Engineer: How does a nanobody grip a surface where greasy side chains lie beside charged and polar ones? The target is a cyclic nucleotide-binding domain-containing protein from unclassified Betaproteobacteria.

Target sequence: MLAALAKGLGPTNSARYEKGKTIMTEGQAGAMMYVVLEGRVAVSIQGKVVERVGPGGVLGEMALIDQSPRAATALAETDSVLLTLNRGVFLQLVKTQPEFGVALLAATAERVRFMASR

Starting nanobody: QVQLVESGGGPVEAGGSLRLSCAASGRTSDRPLMAWFRQAPGKEREFLSVLNLNTGSASIADSVKGRFTMSRDPAKITVYLQMNGLKPEDTAVYYCAAVPKSKTLLVFLGNYLDDWGQGTQVTVSS

Analyst: It has to bury the greasy groups without stranding the polar ones. Structures and outcomes here are all computed, not measured. Numbering is sequential along each chain, not by an antibody scheme. Initially, the binder's CDR3 covers a nonpolar patch around target Val35, Leu37 and Phe100, and its Lys101 pairs with target Glu110. CDR2 hydrogen-bonds to target Gln97 and Glu99.

Engineer: What do L105R and Y112D together do to binding?

Analyst: Predicted binding becomes much weaker. Binder Leu105 rests against target Val35, Phe100, Ala103 and Leu104, while Tyr112 lies on target Leu37 and hydrogen-bonds to Glu38. The mutant has no reliable pose. Burying arginine, or bringing aspartate near a glutamate, could each be costly.

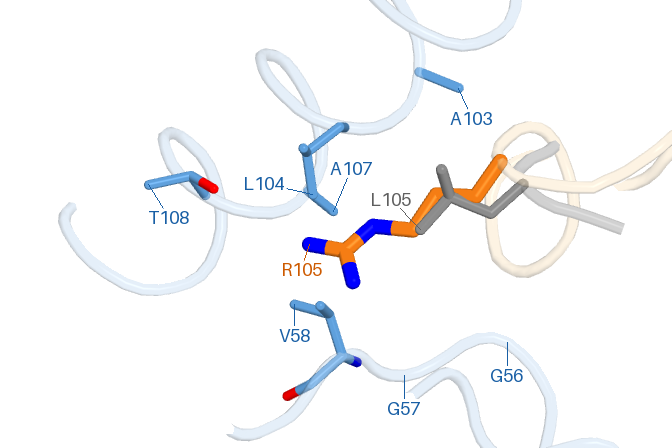
L105R overlaid on the earlier pose near target Ala103 and Leu104, with the old side chain gray, the new one orange and target residues blue. Each close-up shows one of several predicted models, with close polar atoms joined by dashes; the description keeps to bonds found in a majority of the models.

Engineer: Suppose I introduce S59L and F108Y. What happens?

Analyst: Computed binding drops sharply, and no convincing pose emerges. Leucine cannot make binder Ser59's hydrogen bond to target Gln97. Tyrosine adds a hydroxyl to a ring that sits against target Gln97 and Phe100. Either might be responsible.

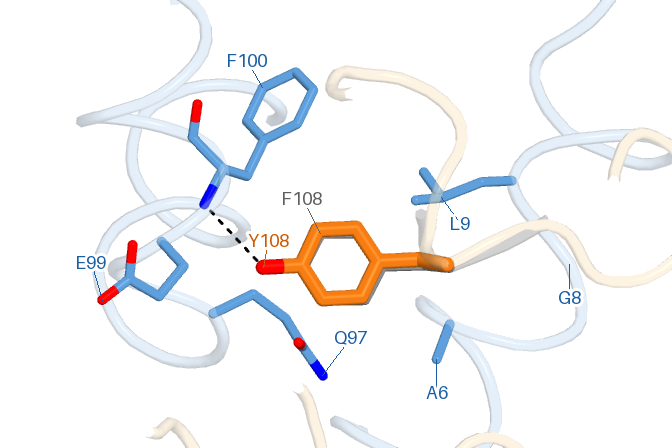
F108Y with target Leu9, Gln97, Glu99 and Phe100.

Engineer: Would S57G, L105F and L106R help or hurt?

Analyst: They are predicted to hurt badly, leaving the pose uncertain. Binder Ser57 only grazes target Glu99, but Leu106 covers target Val35, Leu37 and Gly56, poor company for a charge. Phenylalanine may also be too bulky for Leu105's place.

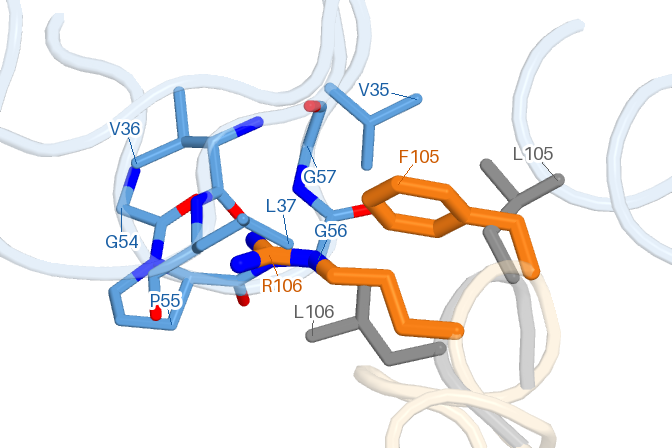
L105F and L106R superimposed on the earlier pose beside target Val35, Leu37 and Gly56.

Engineer: Should I worry about L109V with N111V?

Analyst: Yes, binding is predicted to worsen. Binder Leu109 touches target Leu9, while Asn111 has no lasting partner. The mutant cannot be placed with confidence; perhaps the shorter valine at 109 reaches too little nonpolar surface.

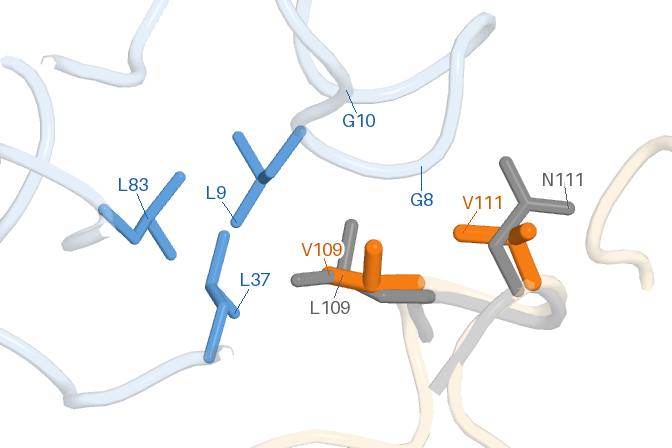
L109V and N111V near target Leu9, Leu37 and Leu83.

Engineer: Does L109F with N111V strengthen the hold?

Analyst: Yes, modelled binding strengthens, and this mutant becomes the incumbent. The pose shifts. Where leucine met target Leu9, binder Phe109 nestles against target Leu83, Leu85 and Leu93, with a backbone hydrogen bond to Ala3. Binder Val111 gains target Met1 and Leu2, and binder Asn52 and Phe108 both press on target Glu99. Only position 109 differs from the previous mutant, so phenylalanine outdoes valine there, probably by filling the leucine-lined pocket. N111V's own contribution is unknown.

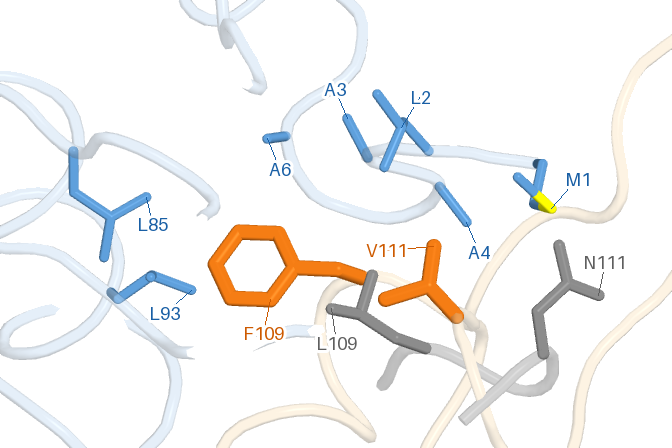
L109F and N111V among target Met1, Leu2, Ala3, Leu85 and Leu93.

Engineer: What would you expect from adding S102Y, K103M and T104R?

Analyst: Expect stronger binding, probably; all three are carried forward. Binder Thr104 merely brushes target Ala103, whereas Arg104 stretches along Ala103, Ala106 and Ala107 to form a salt bridge with Glu110. Binder Tyr102, like the serine, skims target Pro55 and Gly56, and position 103 still makes no consistent contact. The pose moves again: binder Ser59 gains contacts with target Gln97 and Glu99, while Phe47 and Val50 lose theirs with target Leu5, Gln97 and Glu99. Arginine is the likeliest contributor, though it is not isolated.

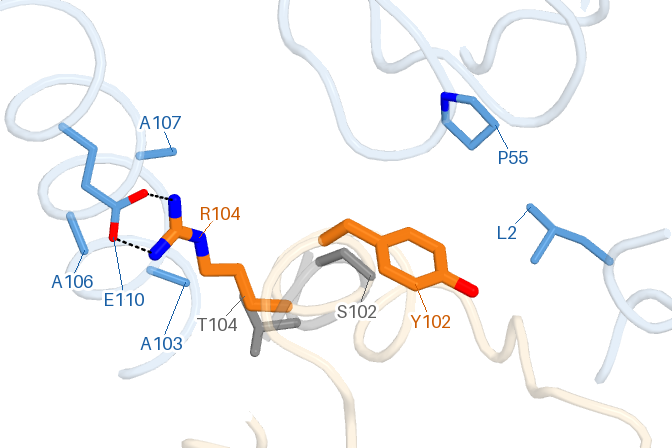
T104R and S102Y with target Pro55, Ala103, Ala106, Ala107 and Glu110.

Engineer: What consequence do N52D and D114N have?

Analyst: Predicted binding weakens greatly, with no dependable pose. Binder Asn52 now sits at the fringe of target Glu99, which might repel an aspartate. Binder Asp114 has no stable target partner, so contacts cannot explain any effect there.

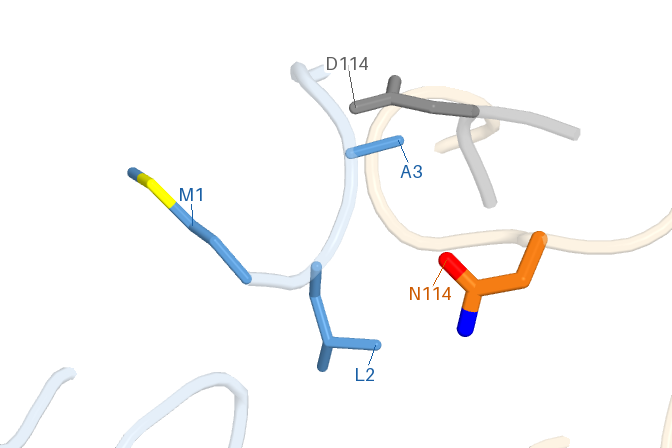
D114N laid onto the earlier pose near target Met1, Leu2 and Ala3.

Engineer: And if I introduce T55S and S57R?

Analyst: Computed binding increases, giving a new incumbent. Binder Ser57 hardly reaches target Glu99, but Arg57 lies against it. The opposite charges plausibly help, although no salt bridge is seen. Position 55 stays without steady contact. Elsewhere, binder Phe37 meets target Ala6, and Phe108 gains a backbone hydrogen bond with target Leu9.

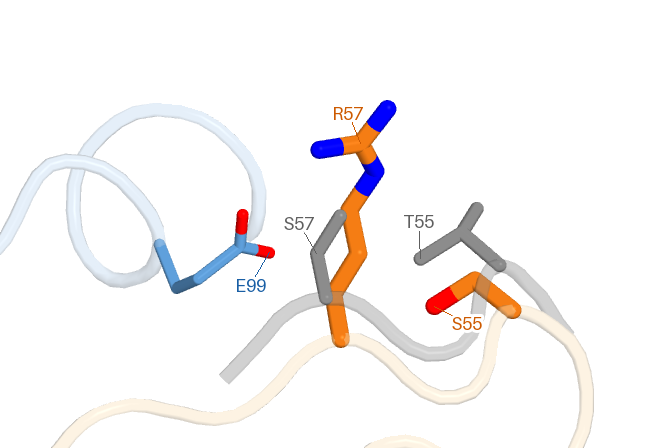
S57R and T55S with target Glu99.

Engineer: Do R104L and F109R help or hurt the interaction?

Analyst: They hurt heavily in the prediction, and the pose becomes unreliable. Leucine cannot keep binder Arg104's salt bridge to target Glu110. Meanwhile, arginine replaces binder Phe109, now surrounded by target Thr12, Leu83, Leu85, Leu93 and Phe100, where a charge would find little compensation.

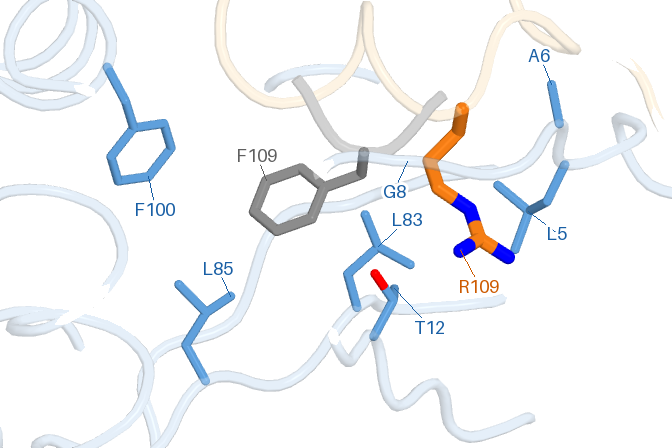
F109R overlaid on the earlier pose amid target Thr12, Leu83, Leu85 and Phe100.

Engineer: I'm worried that L105I and F109Q might wreck binding. Should I be?

Analyst: Yes, predicted binding is far worse, and no trustworthy pose results. Glutamine puts a polar amide in place of binder Phe109's buried ring. Isoleucine stays greasy but branches nearer the backbone, which may fit target Phe100, Ala103 and Leu104 less well.

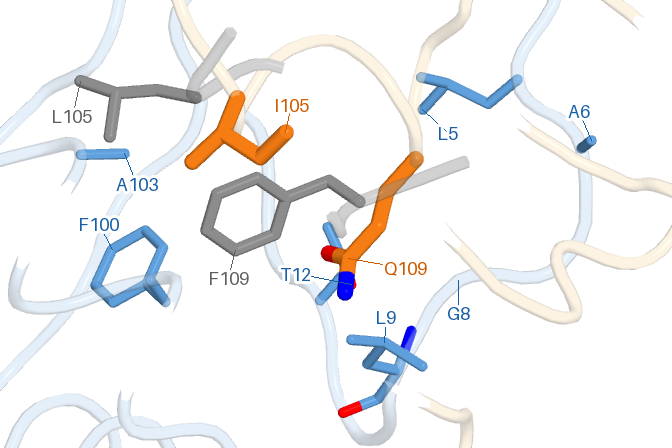
L105I and F109Q superimposed on the earlier pose near target Thr12, Phe100 and Ala103.

Engineer: Do Y102V and R104V tighten the grip?

Analyst: No, modelled binding gets much weaker. Binder Val104 touches target Ala103 but gives up Ala106, Ala107 and the Glu110 salt bridge. Val102 only skims target Pro55 and Gly56, where tyrosine had settled onto Pro55. Binder Asp62 gains target Thr96, but Phe37 loses target Ala6, and binder Arg45 and Phe47 lose backbone hydrogen bonds with target Lys7. Length and charge at 104 seem useful, though both mutations may contribute.

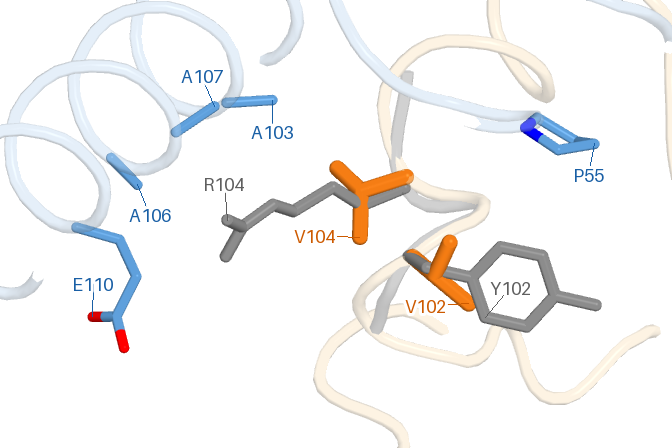
R104V and Y102V beside target Pro55, Ala103, Ala107 and Glu110.

Engineer: What should I expect from R104E, L105M and L106Y?

Analyst: Expect far weaker binding, with no credible pose. Binder Glu104 would face target Glu110, likely turning attraction into repulsion. Methionine and tyrosine also reshape two binder leucines that fit the nonpolar patch, with Leu106 now reaching target Leu83 too.

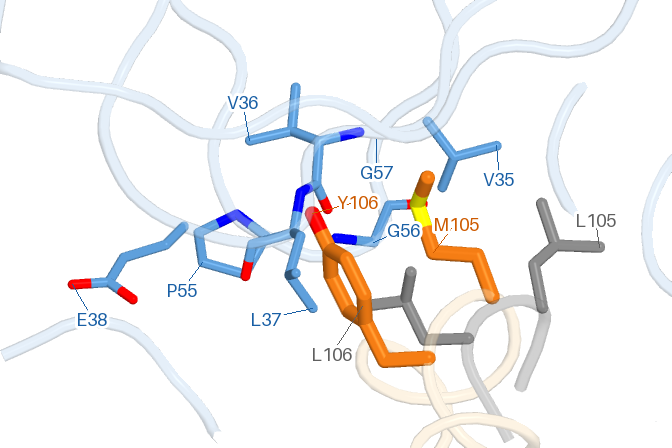
L106Y and L105M laid onto the earlier pose by target Val35, Leu37 and Gly56.

Engineer: How do S59T and F108Y affect binding?

Analyst: It is predicted to become much weaker. Binder Thr59 touches target Gln97 but loses serine's hydrogen bond to it and the contact with Glu99. Binder Tyr108 keeps phenylalanine's backbone bond to target Leu9 and its packing against Leu9, Glu99 and Phe100. Binder Arg104 slips off target Ala106. The lost hydrogen bond or a poorly accommodated hydroxyl may matter, but these modest changes do not fully explain so large a fall.

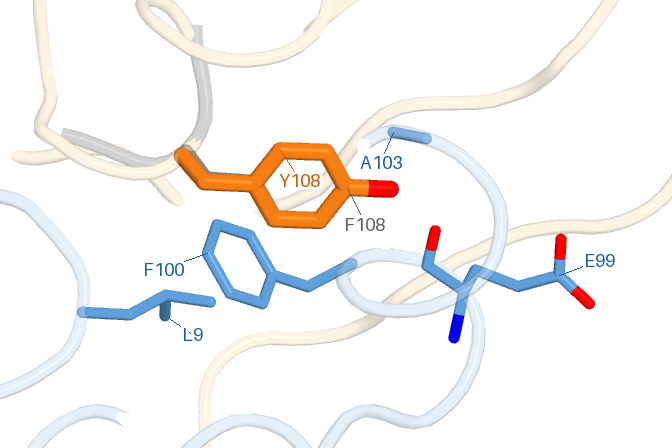
F108Y against target Leu9, Glu99 and Phe100.

Engineer: Say I introduce S59Y and Y112H. What happens?

Analyst: Computed binding decreases steeply, and the pose is unresolved. Tyrosine may be too large for binder Ser59's spot beside target Gln97 and Glu99. Binder Tyr112 now rests on target Ala4 and shares a backbone hydrogen bond with it; histidine could keep that bond in principle, but offers a smaller, more polar ring.

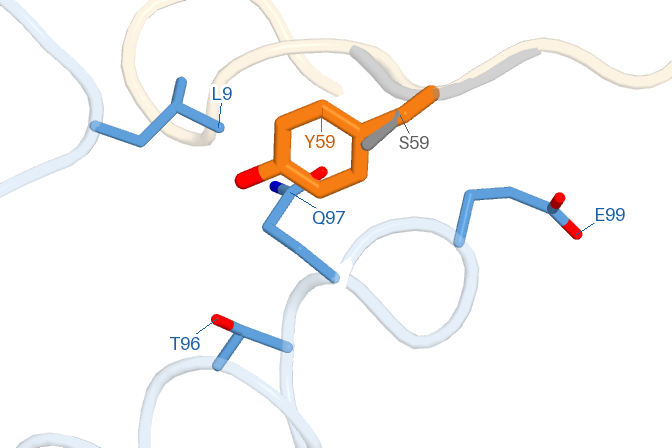
S59Y overlaid on the earlier pose near target Thr96, Gln97 and Glu99.

Engineer: Would S59D and F109L help or hurt?

Analyst: They are predicted to hurt severely, leaving no firm pose. Aspartate at binder position 59 would sit next to target Glu99, another negative charge. Returning to leucine at 109 probably underfills the pocket that phenylalanine occupies.

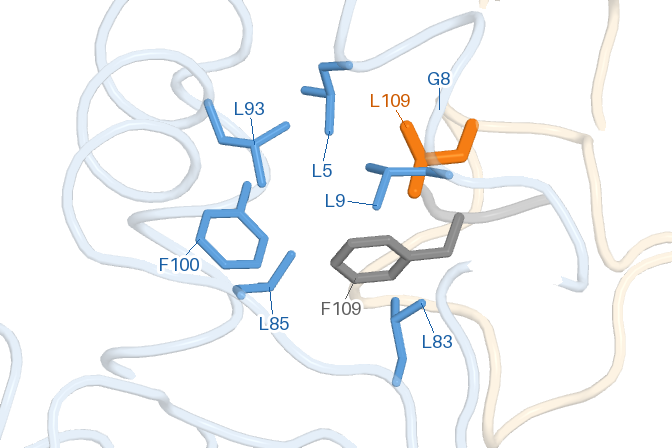
F109L among target Leu83, Leu85, Leu93 and Phe100.

Engineer: Which design comes out best overall?

Analyst: The incumbent, carrying T55S, S57R, S102Y, K103M, T104R, L109F and N111V. Its predicted binding is far better than the starting nanobody's, though confidence in the modelled interface is only moderate.

Final sequence: QVQLVESGGGPVEAGGSLRLSCAASGRTSDRPLMAWFRQAPGKEREFLSVLNLNSGRASIADSVKGRFTMSRDPAKITVYLQMNGLKPEDTAVYYCAAVPKYMRLLVFFGVYLDDWGQGTQVTVSS

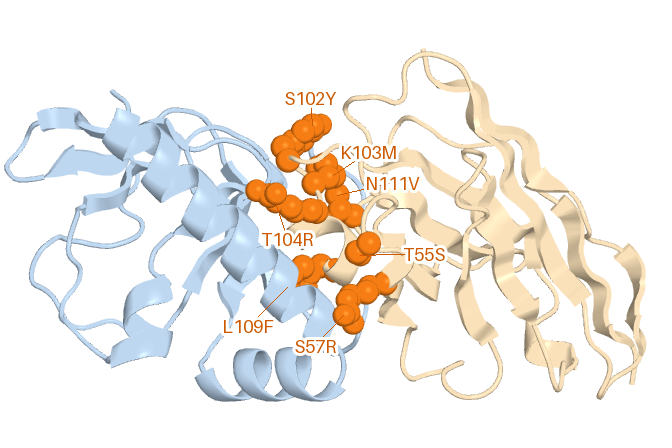
The whole final complex, with the target pale blue, the binder pale orange and side chains that differ from the start as orange spheres.

Engineer: So what does this target want from a binder?

Analyst: The predictions favor a nonpolar CDR3 core with positive charges at its edges. Binder Phe109 fills the pocket at target Leu83, Leu85 and Leu93, while Leu105, Leu106, Phe108 and Val111 cover neighbouring greasy surface. Binder Lys101 and Arg104 pair with target Glu110, Arg57 lies against target Glu99, and small, polar Ser59 hydrogen-bonds to target Gln97. Backbone bonds from binder positions 45, 47, 108, 110 and 112 hold the target's N-terminal stretch.

The predictions disfavor charges in the core, smaller or polar residues at 109, acids facing the target's glutamates, and replacing Ser59, Arg104 or Leu105. Because every mutant combines mutations, these are patterns rather than verdicts on single residues.